Student: How does this 91-residue minibinder sit on its target, a rubrerythrin diiron-binding domain-containing protein from Spirochaetota?

The target sequence is MDELMQALKNAMKSEIDSVTIYSEAALRAESDVAQFFASRAEEEKRHYNWLLSYYKELLGGQMPTINLAAEIQASQHKSPIFSQDFLTRVASDRHVSAAVSSAVLLELNATQHYQKMADLAEEPHLKAFFRSLSEWEMRHYEELLKIQEDSRHYWFEEQNFEPF

The starting design is SDEEEDEELDKLSNEEKEELLEFYESILFALIFVLENNRDFMRKKLKEVKDGKVSMKDAKKELMDNIKLHMEIITESFKTKAKGLRTKAKL

Predicted structure:
């Protein structure tokens, strides 16, 4: 229980870090890139609030009563298709590109952390909740990697360079 | 000692200065999120008190516990960010 409670606090801290990175990126970016990052910041705020809800229930010595895994499934969205203009904007802004790189690391760490929390949780709904969050963050990680790779491709093609 | 630190800070490269400013800016974004979360929680609890769903005594405890938790989490976030700085020796 103490290990799980600490892991929940660590997860909430990580979600604040994600909110921060995405919010900063949204402020600096333009048009559809800003909207992408702002939407991601809102998603991470929801993750934070879900974690907070579970933390408070467990702190009071109660088993979780809300099946948040079902709410996560109901709220998931398909990954967007990123236009050439989107990818060019990411590639041309050093601060936005750096934010993507930072977010890649955060999402991978979050994926791994939620998997570990699922292993620690004994209550089936909490275990399912953490598994669902791990899968959600894995999709975020994969999307960011694709943005990073595809934006580098456009950058090099625009420069008439072929990277190694 | 403070004068030596000021001289070291003035000698930072533009890249190092940008890193430190981005660090401080990220701390401000985290603080804004935490403050907004606490405000929203407070408004929810006050409505529950007005509706008779929660006593004022219980609401007060929940509000103070919520503030304490968020201050703990944001402090750990700040510590983690500071440890990750390449120029951390100059903070």
């Amino acid at each position: 229980m103490d290990e799980l409670m600490q892991a929940l606090k660590n997860a909430m801290k990580s979600e604040i870090d994600s909110v921060t990175i995405y919010s900063e990126a949204a402020l600096r970016a333009e048009s559809d890139v800003a909207q992408f990052f702002a939407s991601r910041a809102e998603e991470e705020k929801r993750h934070y609030n879900w974690l907070l809800s579970y933390y408070k229930e467990l702190l009071g010595g109660q088993m979780p009563t809300i099946n948040l895994a079902a709410e996560i499934q109901a709220s998931q969205h398909k990954s967007p298709i990123f236009s050439q203009d989107f990818l060019t904007r990411v590639a041309s802004d050093r601060h936005v590109s750096a934010a993507v790189s930072s977010a890649v690391l955060l999402e991978l760490n979050a994926t791994q952390h939620y998997q570990k929390m699922a292993d620690l949780a004994e209550e089936p709904h909490l275990k399912a909740f953490f598994r669902s969050l791990s899968e959600w963050e894995m999709r975020h990680y994969e999307e960011l990697l694709k943005i990073q790779e595809d934006s580098r491709h456009y950058w090099f093609e625009e420069q008439n360079f072929e990277p190694f | 000692s403070d004068e030596e630190e000021d001289e070291e800070l003035d000698k930072l490269s533009n890249e190092e200065k940008e890193e430190l400013l981005e660090f401080y800016e990220s701390i401000l974004f985290a603080l804004i999120f935490v403050l907004e979360n606490n405000r929203d929680f407070m408004r929810k609890k006050l409505k529950e008190v007005k509706d008779g769903k929660v006593s004022m005594k219980d609401a007060k405890k929940e509000l103070m516990d919520n503030i304490k938790l968020h201050m703990e989490i944001i402090t750990e976030s700040f510590k983690t960010k500071a440890k990750g700085l390449r120029t951390k020796a100059k903070l």

Tutor: Every structure and outcome here comes from computation, with nothing measured by experiment. The binder lays helices 2 and 3 against a helical face of the target. On helix 2, F29 covers target T20, S23, E24 and L27, while F33 rests among target I16, V19, K45 and Y48. On helix 3, L69 meets target K9 and Y55, and I73 meets target M12 and K13. Hydrogen bonds and salt bridges surround this packing.

Student: What do the binder mutations F29L and H70N do?

Tutor: They are expected to help. L29 gives up target L27 but keeps T20, S23 and E24. N70 preserves the hydrogen bond to target Y48 without histidine's packing against Y48 and L52. Elsewhere, binder E36 gains a salt bridge to target K45, and binder S77 loses its hydrogen bond to target D17. Smaller side chains may let the helices settle better, though neither mutation can be credited alone. This variant becomes the incumbent, the design that further mutations build on.

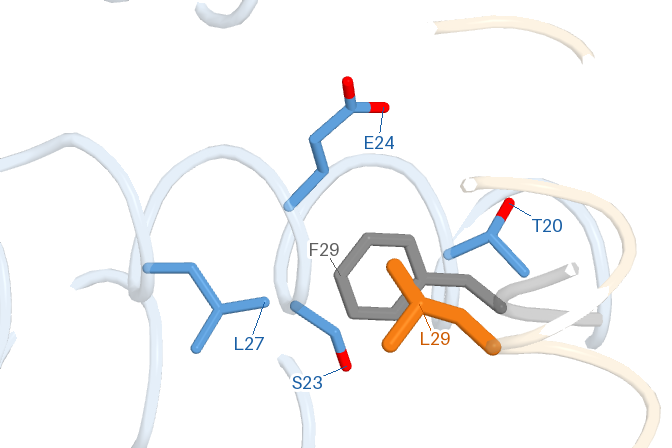
F29L is shown with target T20, S23, E24 and L27, with the old side chain gray, the new one orange and the target's residues blue. Dashes in these pictures mark polar contacts in a single prediction; some don't hold up in repeat predictions, and the text doesn't count them.

Student: What about L29K with F33K?

Tutor: That is predicted to be severely damaging. No reliable pose emerges, so the new contacts are unknown. Both helix 2 positions trade hydrophobic packing for charge, and lysine probably suits neither the nonpolar target I16 and V19 nor the positive K45 beside them.

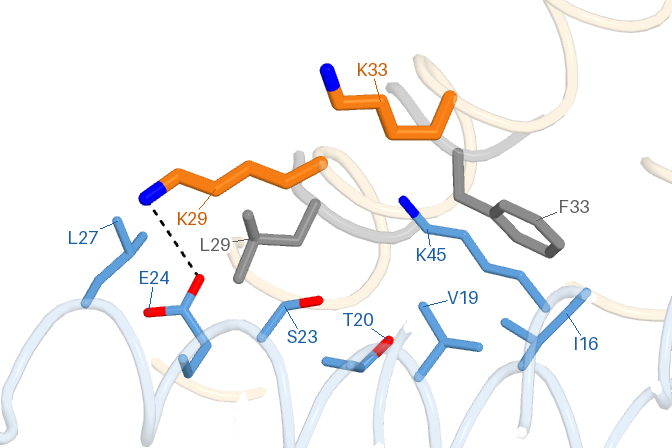
F33K and L29K are shown with target I16, V19, T20, S23, E24, L27 and K45.

Student: And F33Q with N37Q?

Tutor: This is expected to hurt badly, and the binder's placement becomes uncertain. In the incumbent, F33 supplies a broad nonpolar surface and N37, a turn along, hydrogen-bonds to target N49. Glutamine may be too polar to replace the ring, too long to keep that bond, or both.

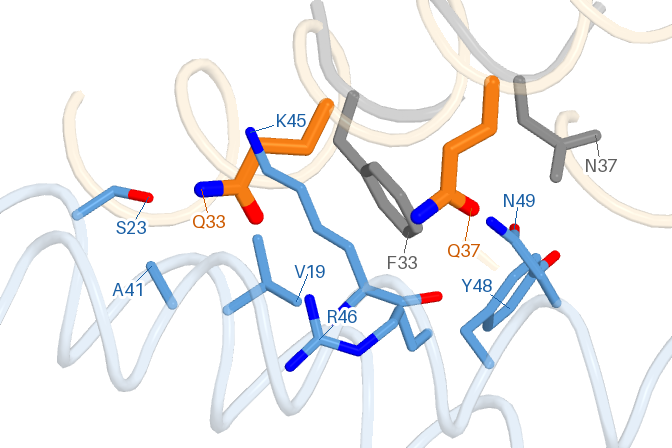
F33Q and N37Q are laid onto the incumbent's pose, near target V19, K45, Y48 and N49.

Student: How does F33D with N70I fare?

Tutor: It is predicted to be highly damaging, with no trustworthy pose. Aspartate could in principle pair with target K45, but it is short and costly to bury where the ring sits. On helix 3, isoleucine cannot make asparagine's hydrogen bond to target Y48. Either loss could matter.

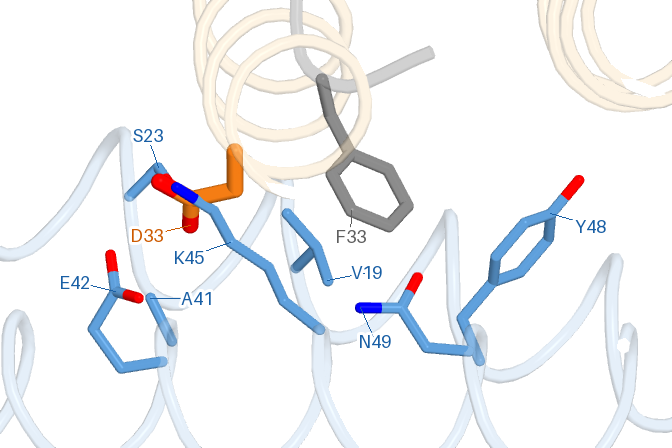
F33D is overlaid on the incumbent's pose, near target V19, K45, Y48 and N49.

Student: What happens with E4D and I73L?

Tutor: The pair is expected to hurt. Position 4, on helix 1, has no lasting target contact either way. I73 lies against target K9, M12 and K13, whereas leucine exchanges K13 for Y48, and binder L29 also loses target S23. Since isoleucine and leucine are the same size, the branching at 73 may matter.

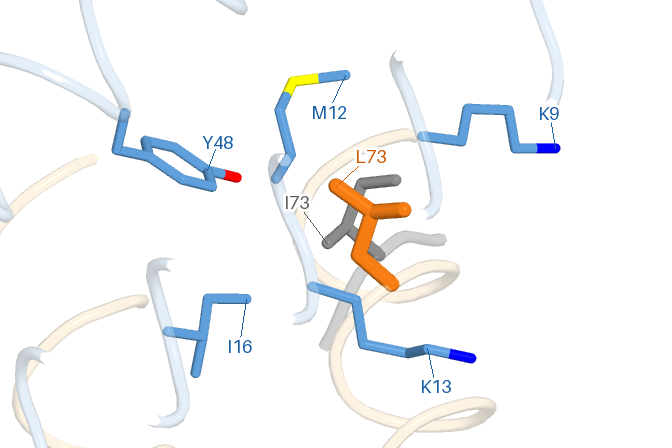
I73L is shown with target K9, M12, K13, I16 and Y48.

Student: And L29F together with F41D?

Tutor: That combination is predicted to be very damaging. F29 regains target L27 but drops S23, and binder E36 loses its salt bridge to target K45. F41 only grazes target K56, and D41 makes no stable contact. The starting design already accommodates F29, so aspartate may be unsettling helix 2, but the contacts alone hardly explain so large a setback.

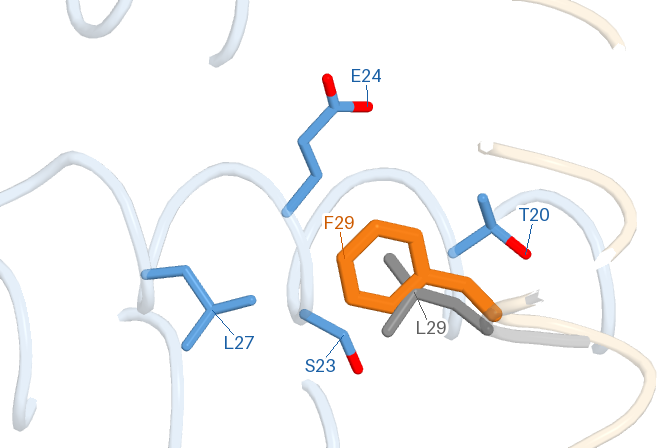
L29F is shown with target T20, S23, E24 and L27.

Student: What do E25W and S77F do?

Tutor: They are predicted to be advantageous, and both enter the incumbent. On helix 2, E25 holds a negative charge near target E24, whereas tryptophan packs against that residue. On helix 3, S77 only brushes the target, while phenylalanine lies on target I16 and D17. Reduced repulsion and better coverage of the hydrophobic I16 are both plausible reasons.

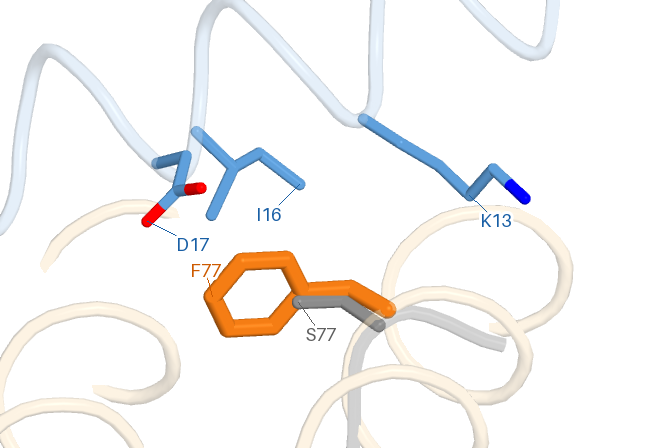
S77F is shown with target K13, I16 and D17.

Student: How about L69M with I73Y?

Tutor: Those are expected to hurt greatly, and the binder cannot be placed with confidence. In the incumbent, L69 nestles among target L52, Y55, K56 and L59, and I73 sits against target K9, M12 and K13. Tyrosine may be too bulky there, and flexible methionine may fit its patch less well.

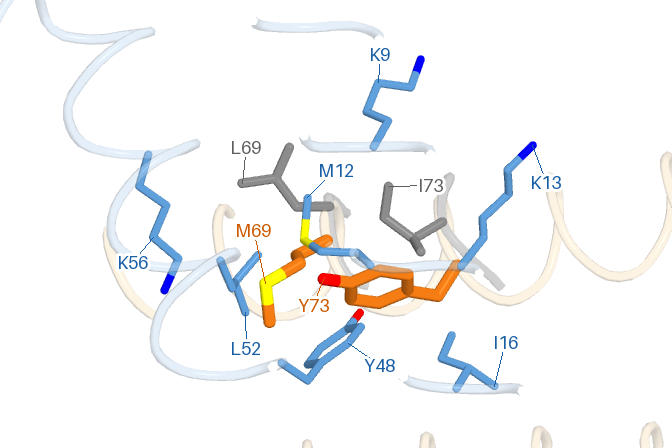
I73Y and L69M are laid onto the incumbent's pose, near target K9, M12, K13, Y48, L52 and K56.

Student: And Y24F with L69I?

Tutor: This variant is expected to help, and it becomes the incumbent. I69 touches the same target residues as leucine, binder position 24 has no persistent target contact before or after, and binder E76 gains a salt bridge to target K13. A subtly better fit or a change within the binder could be responsible; the contacts leave that open.

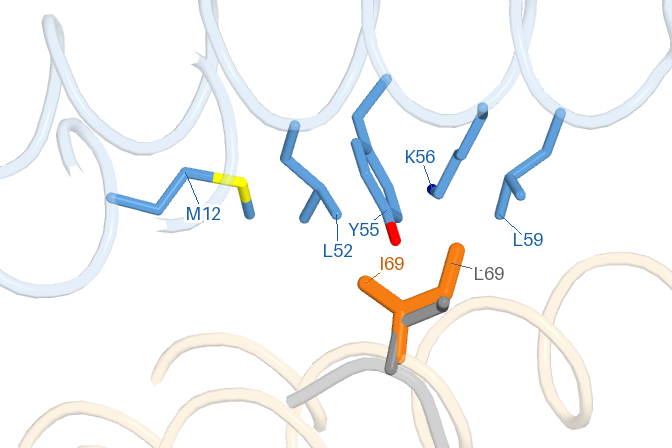
L69I is shown with target M12, L52, Y55, K56 and L59.

Student: What comes of W25E with F78I?

Tutor: They are predicted to be tolerated, with no real change, so the incumbent stays. E25 packs against target E24 despite their like charges, though binder E22 loses a salt bridge to target R28. Position 78 stays off the interface. Tryptophan thus looks dispensable, which suggests that F77 matters more in their joint gain.

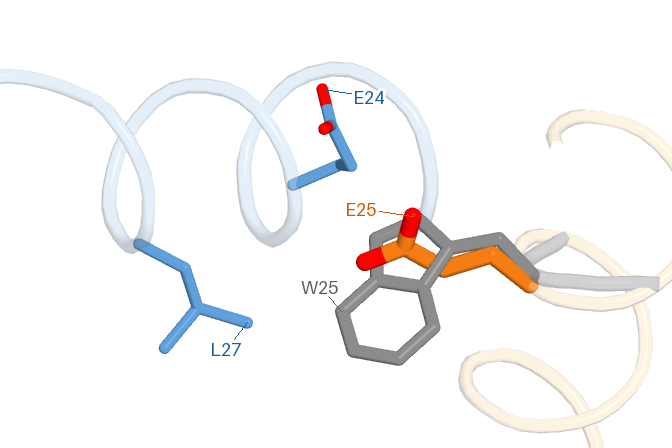
W25E is shown with target E24 and L27.

Student: What about E8I and V34I?

Tutor: The expected effect is neutral, and neither is kept. Position 8, on helix 1, does not engage the target. On helix 2, V34 skims target I16, while the larger isoleucine packs against target Y48. An added contact need not improve a design.

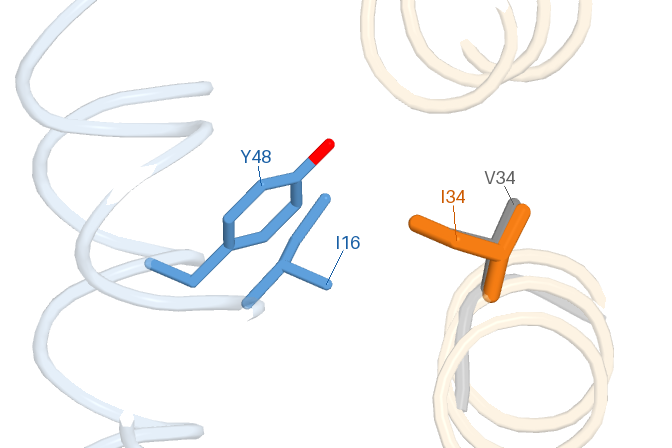
V34I is shown with target I16 and Y48.

Student: And W25E paired with T80S?

Tutor: That is predicted to be tolerated, without displacing the incumbent. Glutamate lies against target E24 as tryptophan does, presumably through its methylene groups. On helix 3, threonine and serine at 80 both only graze target K13, so the lost methyl group seems to matter little.

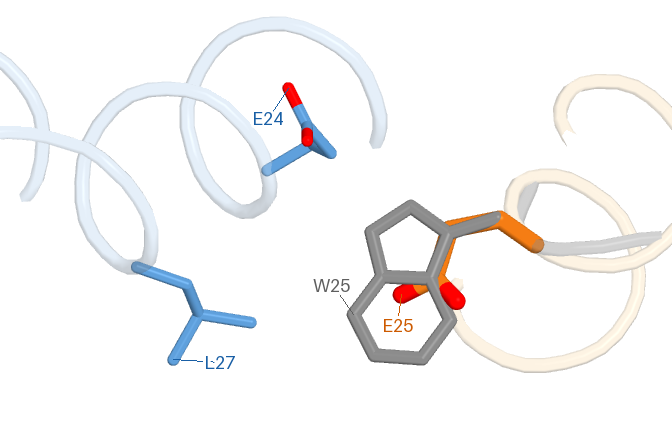
W25E appears beside target E24 and L27.

Student: How do N37A and F77Y turn out?

Tutor: They are expected to hurt. Alanine loses the hydrogen bond to target N49. Tyrosine keeps target I16 and D17, adding packing against K13 and a hydrogen bond to D17. Meanwhile binder I73 loses target K13, and binder E22 loses its bridge to target R28. The missing N49 bond may outweigh the gains, or the new hydroxyl may disturb its neighbors.

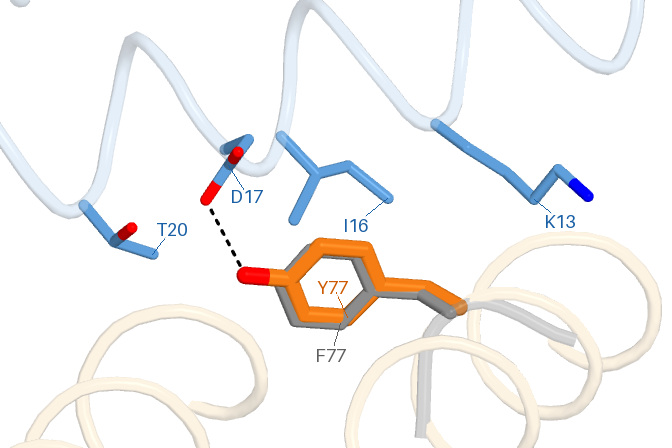
F77Y is shown with target K13, I16, D17 and T20.

Student: What does W25E do alongside M42A?

Tutor: It is expected neither to help nor to hurt, so the incumbent stands. E25 sits near the like-charged target E24 but forms a salt bridge with target R28, while binder E36 loses its bridge to target K45. These effects may cancel. Neither residue at binder position 42 holds a target contact.

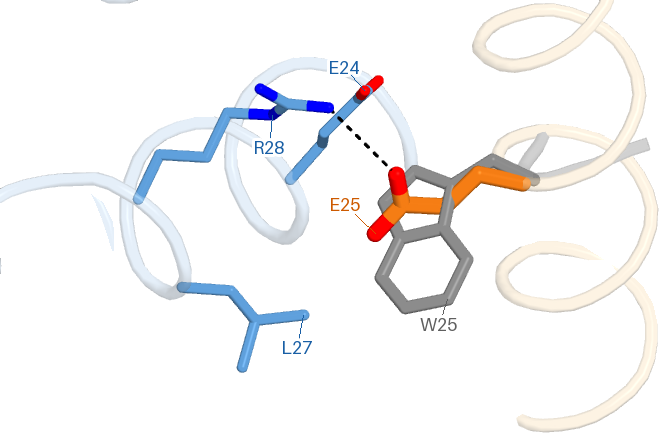
W25E is shown with target E24, L27 and R28.

Student: What about F33S with I69K?

Tutor: The pair is predicted to be severely damaging, leaving no dependable pose. Serine is probably too small and polar to replace the ring among target I16, V19, K45 and Y48. Lysine would bring a charge to where I69 meets target L52, Y55 and L59, beside the positive K56. Either mutation could be responsible.

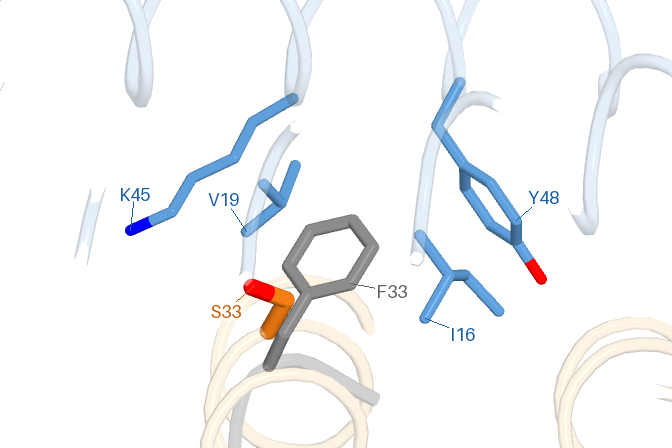
F33S is laid onto the incumbent's pose, near target I16, V19, K45 and Y48.

Student: And E22R with W25M?

Tutor: These are predicted to be tolerated, with no gain to carry forward. On helix 2, arginine removes both the repulsion from target E24 and the salt bridge to target R28, plausibly an even trade. Methionine takes over the packing against target E24, and binder E72 adds packing against target K9.

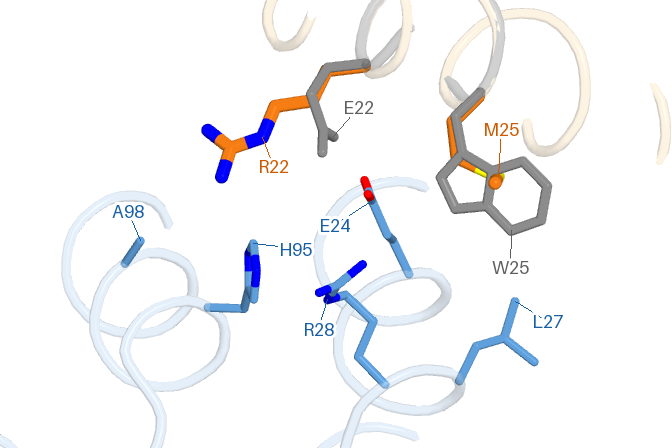
E22R and W25M are shown with target E24, L27, R28, H95 and A98.

Student: How do I73E and F77Q fare?

Tutor: They are expected to hurt badly, and the binder's position is left in doubt. In the incumbent, I73 packs against target K9, M12 and K13, and F77 against target I16 and D17. Glutamate might pair with those lysines, but polar side chains probably cover M12 and I16 poorly.

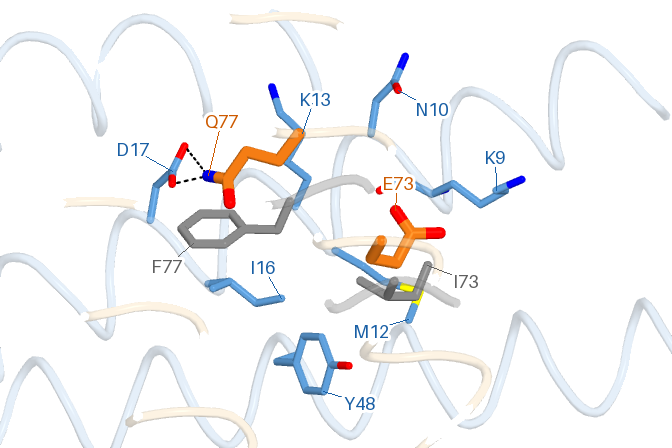
I73E and F77Q are shown with target K9, M12, K13, I16 and D17.

Student: Which design comes out best overall?

Tutor: The incumbent carrying Y24F, E25W, F29L, L69I, H70N and S77F is predicted to be far better than the start, with a confidently modelled interface.

Its sequence is SDEEEDEELDKLSNEEKEELLEFFWSILLALIFVLENNRDFMRKKLKEVKDGKVSMKDAKKELMDNIKINMEIITEFFKTKAKGLRTKAKL

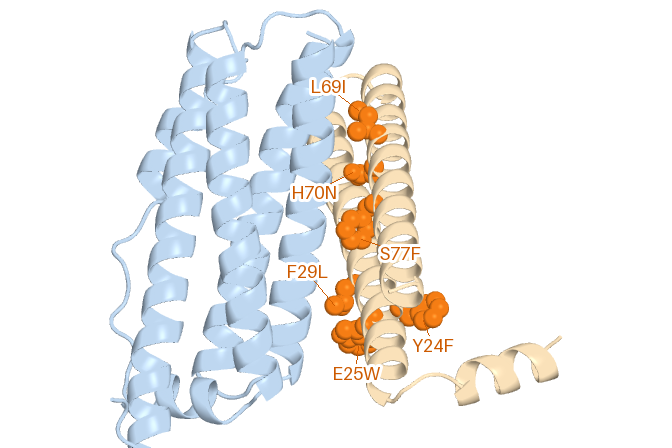
The final complex is shown with the target pale blue, the binder pale orange and the side chains that differ from the start as orange spheres.

Student: So what does this target want from a binder?

Tutor: The predictions favor a closely fitted hydrophobic core, though paired mutations leave each position's share uncertain. That means phenylalanine at 33 among target I16, V19 and Y48, isoleucine at 69 against target L52, Y55 and L59, isoleucine at 73 against target M12, and phenylalanine at 77 over target I16. They also favor leucine at 29 beside target T20, and asparagines at 37 and 70 to hydrogen-bond with target N49 and Y48. Binder positions 22 and 25 look forgiving. The predictions argue against polar or charged replacements in the core, above all at 33, against changing the shape at 73, and possibly against aspartate at 41.